# Side-chain replacements in a nanobody against a DUF2007 protein

The target is a DUF2007 domain-containing protein from Methanosarcinales.

Target sequence: MLSRKISVSLCSGKTAFEVNVFTGIDLKRAGKILKAKVITPQIIIFDHGEAEVSLFPAGRMLVKHVKTEDEALQVAKTMLETINGQ

Starting nanobody (VHH) binder, numbered sequentially along the chain: QVQLVESGGGLVQTGDSLRLSCAASGRTSSIKPMGWFRQAPGKERELVAAISEFGNYIYYADFAKGRFTISRDNAKNMLYLRMSSLKPEDTAVYYCAASEVGIISRSPEGYDYWGQGTQVTVSS

In silico complex, binder last:
């Protein structure tokens, strides 16, 4: 669903970005595919390199430990590609 | 099935450089990211560096930054680690790892295939 609007903003503080992909996510399935270190019905947490990602059912992501919006967007794109069966 | 075989380890002096290689064979089209881990005696296996399927994202552990370079050659199914400015604390068994998942995990559990390891010993 990357053809839908994706928004990125810096959370208060400094090193986290909120990325919204505006699509529902089956967290249990996504957590298994992504090999997430935390899997619950309300949140999964997984790593992508240095980045730590919290993913919520409605497609909201909090991406920590990246420096730029472009890095956060790339993490979100990689996650979507991974869970969409590629 | 994927098989990974490391080579290039050995005994070197502090300050030396060394290049590790990992040959992948079998169902290599299923491989996404690859990485190098290391394990010193009495320590946990830790990520050294990882590289995404097409090389567009590379992660280095802090101890490796500026000293080590990871690269891959997908045409040859090879993974490399060039290590420079080696120190005694780099002494460990180095493992090649590969994952079918497109996410670079910092933990061993994120990787599906492992080589046998190659010993690197750095003397004073």
């Amino acid at each position: 669903m990357l053809s839908r609007k994706i928004s990125v903003s810096l959370c208060s503080g400094k090193t986290a970005f909120e990325v919204n992909v505006f699509t529902g996510i089956d967290l249990k399935r996504a957590g298994k595919i992504l090999k997430a270190k935390v899997i619950t019905p309300q949140i999964i947490i997984f790593d992508h390199g240095e980045a730590e990602v919290s993913l919520f059912p409605a497609g909201r992501m909090l991406v920590k430990h990246v420096k730029t919006e472009d890095e956060a967007l790339q993490v979100a794109k990689t996650m979507l590609e991974t869970i969409n069966g590629q | 099935q994927v098989q990974l075989v490391e080579s290039g380890g050995g005994l070197v002096q502090t300050g030396d450089s060394l290049r590790l290689s990992c040959a992948a064979s079998g169902r290599t089209s299923s491989i996404k990211p690859m990485g190098w881990f290391r394990q010193a005696p009495g320590k946990e296996r830790e990520l050294v560096a990882a590289i995404s399927e097409f090389g567009n994202y590379i992660y280095y552990a802090d101890f490796a930054k500026g000293r080590f370079t990871i690269s891959r050659d997908n045409a040859k199914n090879m993974l490399y680690l060039r290590m420079s400015s080696l120190k005694p604390e780099d002494t460990a068994v180095y493992y090649c790892a590969a994952s079918e998942v497109g996410i670079i995990s910092r933990s061993p559990e994120g990787y599906d295939y492992w080589g046998q390891g190659t010993q690197v010993t750095v003397s004073s």

All structures and binding outcomes described here come from computational prediction rather than measurement.

## 1. Binder position 33, CDR1

Alanine in place of Pro33 ranks far higher than the starting design, and this variant becomes the current lead. Neither residue makes a lasting contact with the target, but contacts shift in CDR3. The binder's Val101 trades the target's Leu34 and Lys35 for Thr82, and its Ile103 leaves target His48. Binder Arg106 gains packing against the target's Asp47 and a hydrogen bond to its Glu50 backbone. Removing the rigid proline may let the loops settle differently, which would make the benefit indirect.

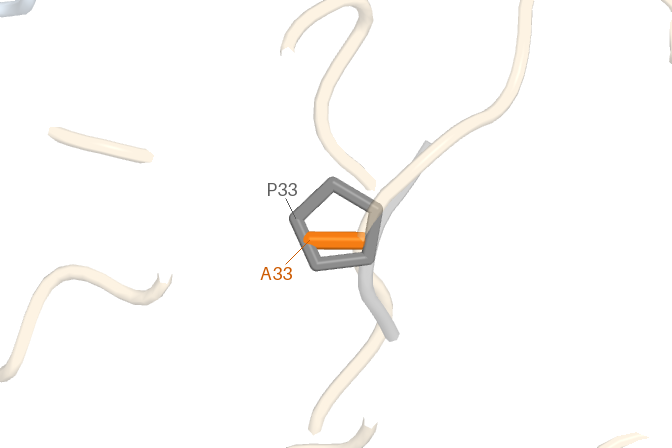
Alanine (orange) in place of binder Pro33 (gray), with no target residue (blue in other close-ups) near enough to be drawn. In every panel, a dashed line is a polar contact in that particular model; the text goes by what most predictions agree on, which may be fewer bonds.

## 2. Binder position 103, CDR3

Leucine in place of Ile103 is computed to be unfavorable. Isoleucine rests against the target's Leu34, Phe46 and Thr82; leucine keeps the first two but exchanges Thr82 for His48. Since these side chains are isomers of similar hydrophobicity, the position of the branch probably matters to the fit.

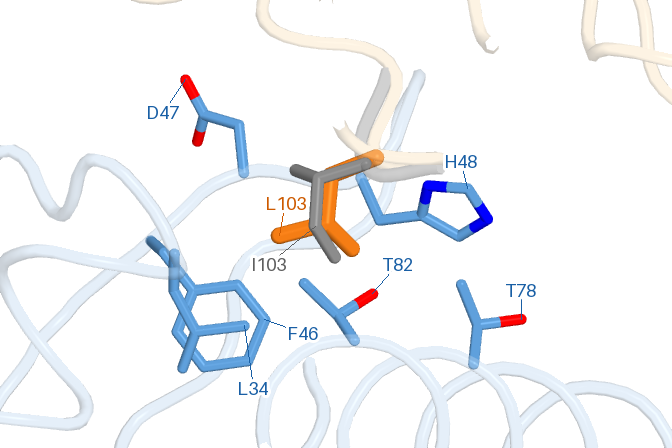
Leucine in place of binder Ile103, with target Leu34, Phe46, His48 and Thr82.

## 3. Binder position 104, CDR3

Arginine in place of Ile104 gives a far poorer predicted binder. In the current lead, isoleucine lies against the target's His48 and Gly49 while its backbone hydrogen-bonds to both. With arginine, no reliable binding arrangement emerges. A long, charged side chain may be incompatible with this close approach of the two chains.

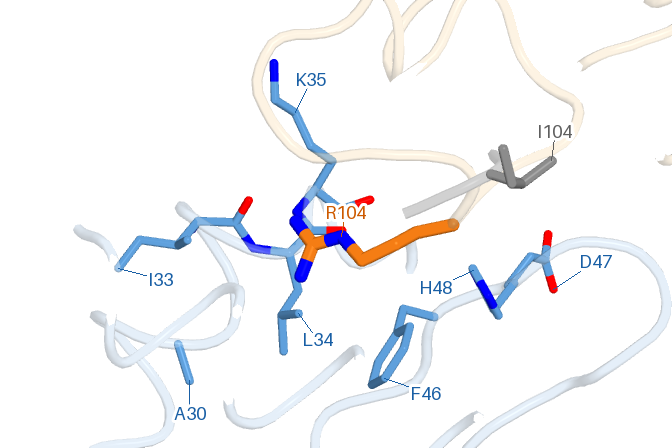
Arginine in place of binder Ile104, overlaid on the earlier design's pose near target Leu34, Phe46 and His48.

## 4. Binder position 104, CDR3

Phenylalanine in place of Ile104 ranks far lower than the current lead. The nanobody can no longer be placed with confidence, so there are no new contacts to compare with those at target His48 and Gly49. Hydrophobicity alone seems insufficient, and the rigid ring may be too bulky.

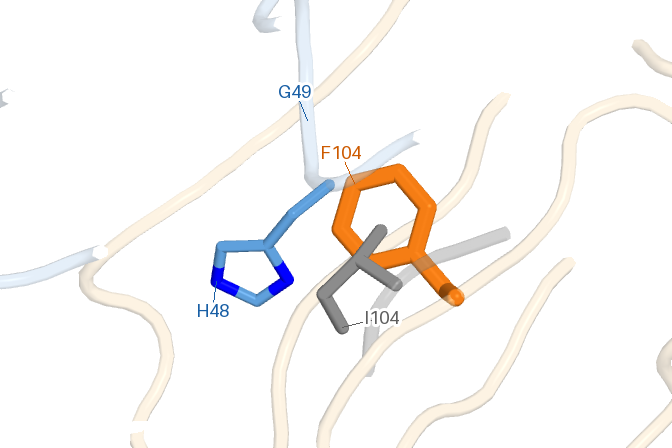
Phenylalanine in place of binder Ile104, with target His48 and Gly49.

## 5. Binder position 57, CDR2

Threonine in place of Tyr57 leaves the ranking essentially unchanged and is not adopted. Tyrosine covers the target's His48 and Gly49 and hydrogen-bonds to the backbone at His48 and Glu50. The shorter threonine only grazes His48, while binder Val101 regains contact with target Lys35. Either the tyrosine's interactions contribute little, or the regained contact offsets their loss.

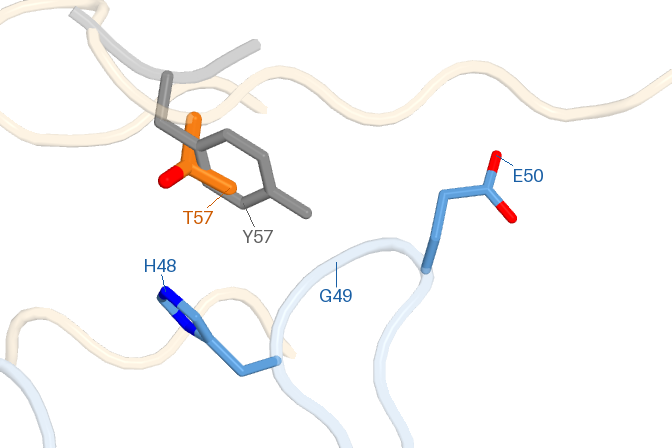
Threonine in place of binder Tyr57, with target His48, Gly49 and Glu50.

## 6. Binder position 112, CDR3

Tyrosine in place of Asp112 is predicted to destabilize the complex. Aspartate forms a salt bridge with the target's Lys35, whereas the neutral tyrosine finds no consistent partner. Loss of the charge pair is the likely cost, and aspartate stays.

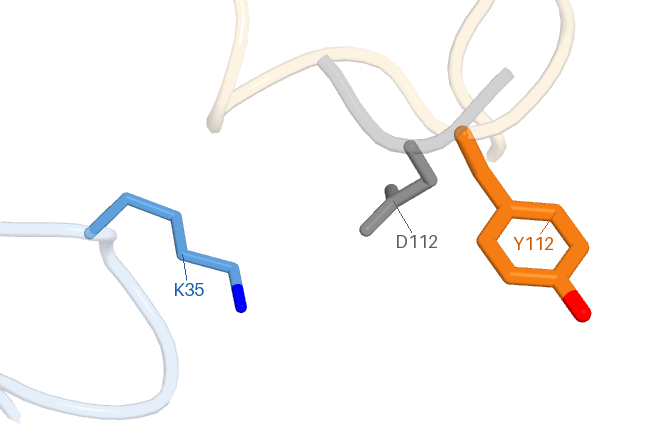
Tyrosine in place of binder Asp112, with target Lys35.

## 7. Binder position 104, CDR3

Histidine in place of Ile104 is computed to be strongly unfavorable. Isoleucine's defined seat on the target's His48 and Gly49 gives way to an uncertain placement of the binder. Histidine is smaller and more polar than phenylalanine, yet both fare badly, suggesting that a flat ring suits this site poorly.

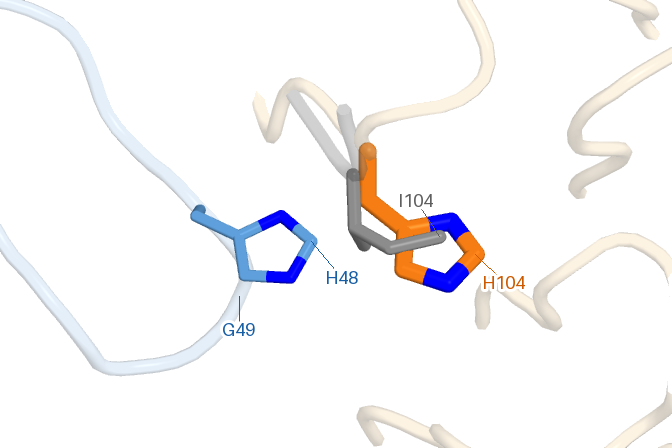
Histidine in place of binder Ile104, overlaid on the earlier design's pose beside target His48 and Gly49.

## 8. Binder position 57, CDR2

With arginine in place of Tyr57, the variant ranks lower. Arginine still meets the target's His48 but lacks tyrosine's contact with Gly49 and its hydrogen bonds to the target backbone. Threonine gives up those same interactions without penalty, so their loss is an incomplete explanation. Arginine's positive charge or flexible length may carry a cost of its own.

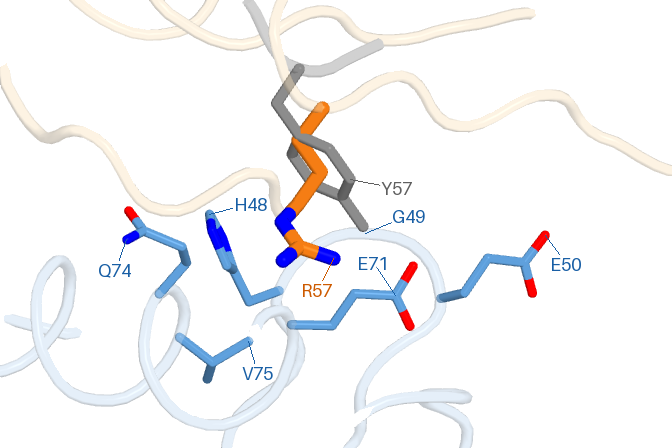
Arginine in place of binder Tyr57, with target residues including His48, Gly49, Glu50 and Glu71.

## 9. Binder position 112, CDR3

Leucine in place of Asp112 makes a poorer predicted binder. The salt bridge to target Lys35 disappears, and leucine forms no persistent contact. Elsewhere, binder Ile103 picks up target His48, and binder Arg106 is no longer close to the like-charged target Lys37. These apparent gains do not seem to make up for the missing carboxylate.

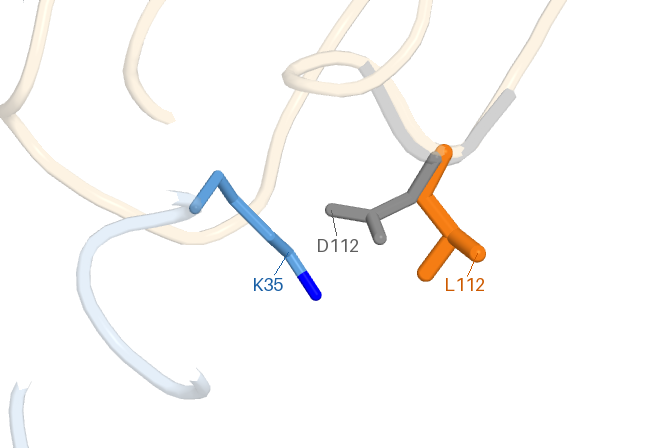
Leucine in place of binder Asp112, with target Lys35.

## 10. Binder position 107, CDR3

Arginine in place of Ser107 is predicted to stabilize the complex, and it joins Ala33 in the current lead. Serine has no regular contact with the target. Arginine reaches across to hydrogen-bond with the backbone of target Lys35 and lie against target Lys37. Although arginine and lysine are both positive, their long aliphatic segments can pack together, and the added contact plausibly outweighs any repulsion.

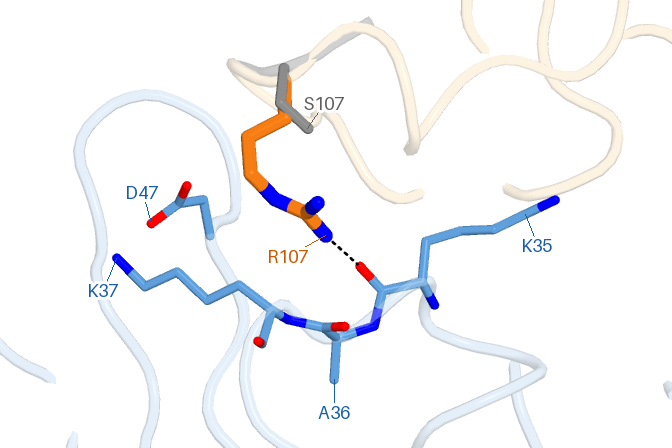
Arginine in place of binder Ser107, with target Lys35, Ala36, Lys37 and Asp47.

## 11. Binder position 110, CDR3

Alanine in place of Gly110 is computed to be unfavorable. Glycine only brushes the target's Lys35, and alanine makes fuller contact with it. However, binder Tyr57 loses its hydrogen bond to the target's Glu50 backbone, and binder Arg106 moves away from target Lys37. The added methyl group may nudge the binder out of position, so extra local contact need not help the whole interface.

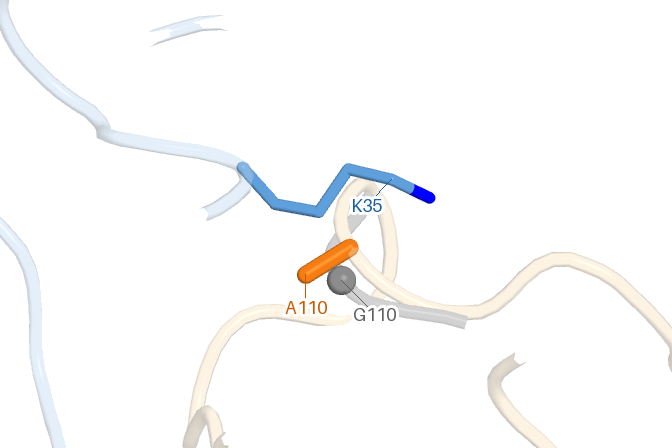
Alanine in place of binder Gly110, with target Lys35.

## 12. Binder position 104, CDR3

Leucine in place of Ile104 ranks about level with the current lead, which keeps isoleucine. Leucine preserves the backbone hydrogen bonds to target His48 and Gly49, along with the packing against His48. Packing against Gly49 lapses, as does the bond from binder Tyr57 to the target's Glu50 backbone. Set beside arginine, phenylalanine and histidine, this suggests that the site needs a medium-sized aliphatic residue that leaves the backbone pairing intact.

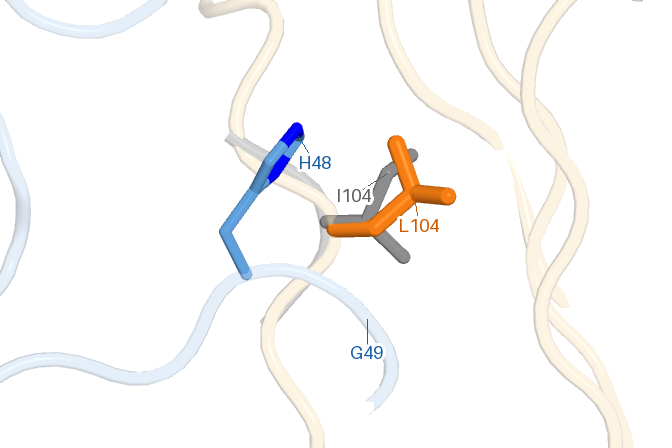
Leucine in place of binder Ile104, with target His48 and Gly49.

## 13. Binder position 101, CDR3

Threonine in place of Val101 yields a better predicted binder and is carried forward with Ala33 and Arg107. Both residues sit against the target's Thr82, so the contacts do not explain the gain. Threonine keeps valine's branched shape while exchanging a methyl for a hydroxyl, which might suit a partly polar environment.

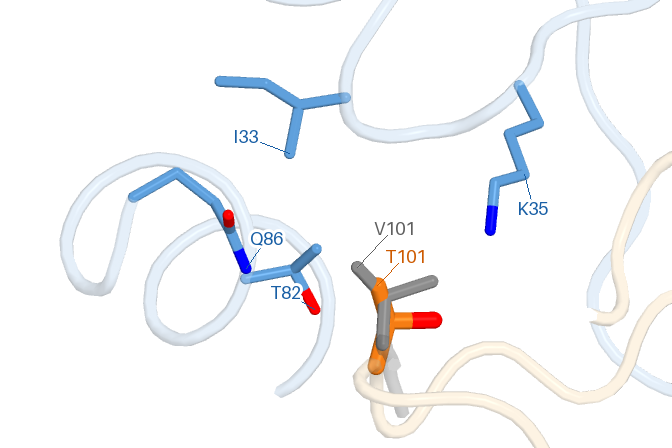
Threonine in place of binder Val101, with target Ile33, Lys35, Thr82 and Gln86.

## 14. Binder position 107, CDR3

Serine in place of Arg107, a return to the starting residue, ranks lower. In the current lead, arginine leans on the target's Lys37, and serine offers no steady contact in exchange. Arginine's advantage thus persists alongside binder Thr101, even though its earlier hydrogen bond to target Lys35 is no longer evident.

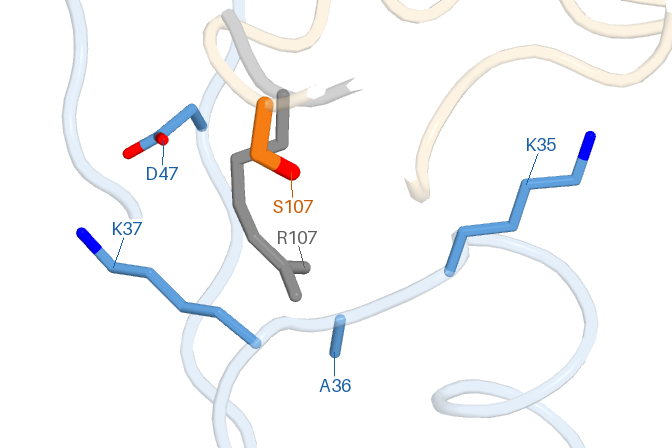
Serine in place of binder Arg107, with target Lys35, Ala36, Lys37 and Asp47.

## 15. Binder position 59, CDR2

Asparagine in place of Tyr59 is predicted to destabilize the complex greatly. Tyrosine spans the target's Gly49 and Glu50, whereas asparagine reaches only Gly49. The change extends to binder Arg106, which now rests against Gly49 but loses its packing with target Asp47 and its hydrogen bonds to the Gly49 and Glu50 backbone. The aromatic ring appears both to cover this target loop and to support the neighboring polar network.

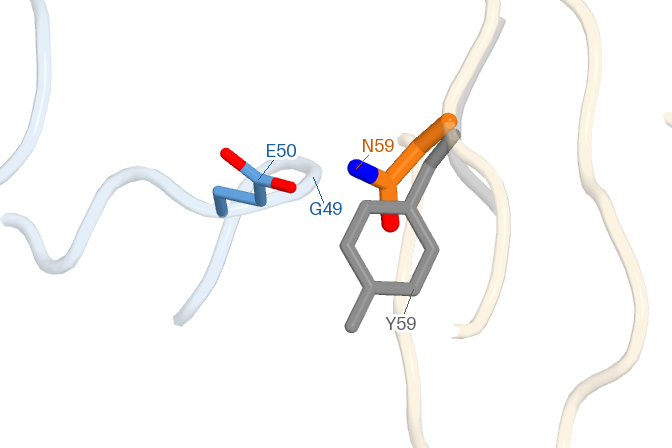
Asparagine in place of binder Tyr59, with target Gly49 and Glu50.

## 16. Binder position 112, CDR3

Tyrosine in place of Asp112, now in a binder carrying Thr101 and Arg107, ranks far lower. Again the salt bridge to target Lys35 is lost, and tyrosine makes no lasting contact. Binder Arg106 also loses its bond to the target's Glu50 backbone. New packing of binder Ile103 against target Thr82 and a hydrogen bond from binder Arg107 to the target's Ala36 backbone do not compensate, which again points to the value of the charge pair.

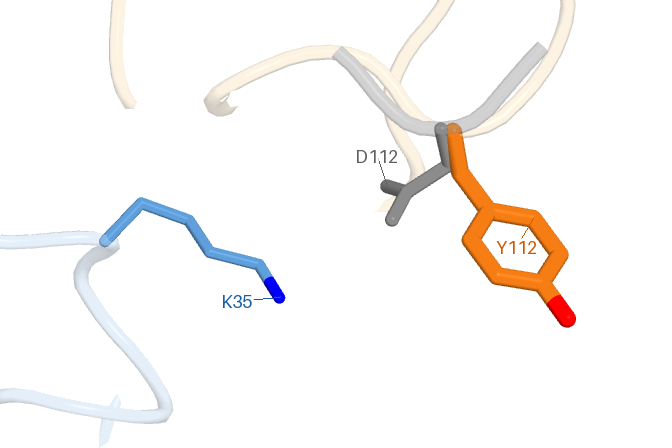
Tyrosine in place of binder Asp112, shown with target Lys35.

## 17. Binder position 110, CDR3

Arginine in place of Gly110 is computed to be highly unfavorable. Glycine sits at the edge of contact with target Lys35, and the arginine variant has no dependable docked structure. Crowding and charge repulsion are both plausible. Since even alanine ranks lower, the loop may need glycine's small size or its backbone freedom.

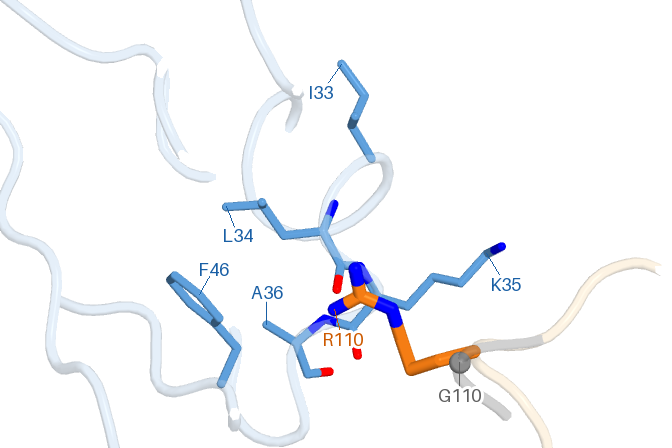
Arginine in place of binder Gly110, overlaid on the earlier design's pose near target Leu34, Lys35 and Ala36.

## 18. Binder position 107, CDR3

The variant with glutamine in place of Arg107 is a poorer predicted binder. Packing against target Lys37 gives way to a glancing contact with target Asp47. Glutamine is longer than serine but still does not substitute, suggesting that arginine's reach, its charge or both are useful here.

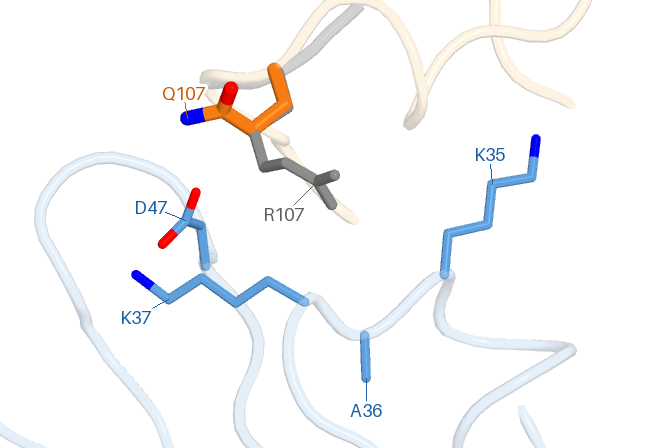
Glutamine in place of binder Arg107, with target Lys35, Ala36, Lys37 and Asp47.

## 19. Binder position 103, CDR3

Leucine in place of Ile103, this time alongside binder Thr101 and Arg107, ranks lower. Both isomers contact the target's Leu34 and Phe46. Leucine again adds target His48, while binder Arg106 loses its hydrogen bond to the target's Glu50 backbone. The same outcome in two backgrounds supports a preference for isoleucine's shape.

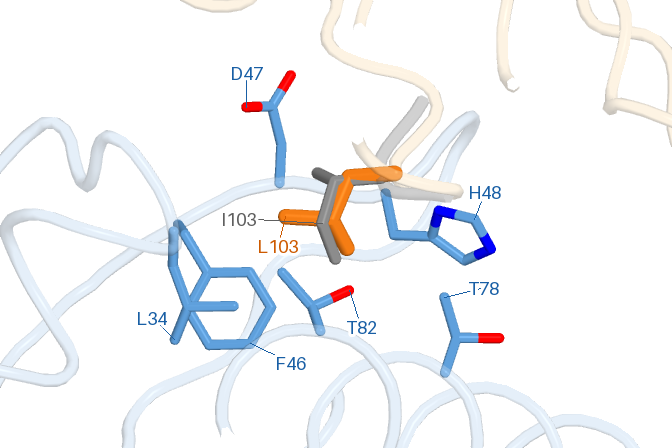
Leucine in place of binder Ile103, with target residues including Leu34, Phe46 and His48.

## The final design and what the target favors

The best design overall has alanine in place of Pro33, threonine in place of Val101 and arginine in place of Ser107. It ranks far higher than the starting nanobody, and its interface is predicted with confidence.

Final sequence: QVQLVESGGGLVQTGDSLRLSCAASGRTSSIKAMGWFRQAPGKERELVAAISEFGNYIYYADFAKGRFTISRDNAKNMLYLRMSSLKPEDTAVYYCAASETGIISRRPEGYDYWGQGTQVTVSS

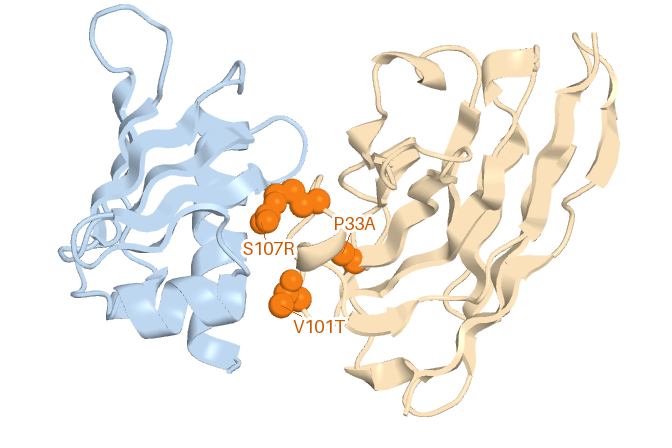
The final complex, with the target in pale blue, the binder in pale orange and the side chains that differ from the start as orange spheres.

The predictions favor a binder that holds the target's Asp47 to Glu50 segment closely. Binder position 104 hydrogen-bonds through its backbone to target His48 and Gly49 and does best with isoleucine or leucine. Binder Tyr59 covers target Gly49 and Glu50, while binder Arg106 bonds to their backbone and forms a salt bridge with target Asp47. The nanobody's framework Lys65 also pairs with target Glu50 in the final model, although neither it nor Arg106 is tested by replacement.

On the adjoining surface, the predictions favor isoleucine at binder position 103 against target Leu34 and Phe46, aspartate at 112 opposite target Lys35, and arginine at 107 along target Lys37. They also prefer glycine at binder position 110, threonine over valine at 101, and alanine over proline at 33, which lies outside the contact surface.

The binder replacements to avoid, on these predictions, are rings or arginine at 104, leucine at 103, uncharged residues at 112, shorter neutral residues at 107, added bulk at 110 and asparagine at 59. Position 57 is more tolerant, accepting threonine about as well as tyrosine, though arginine is disfavored there.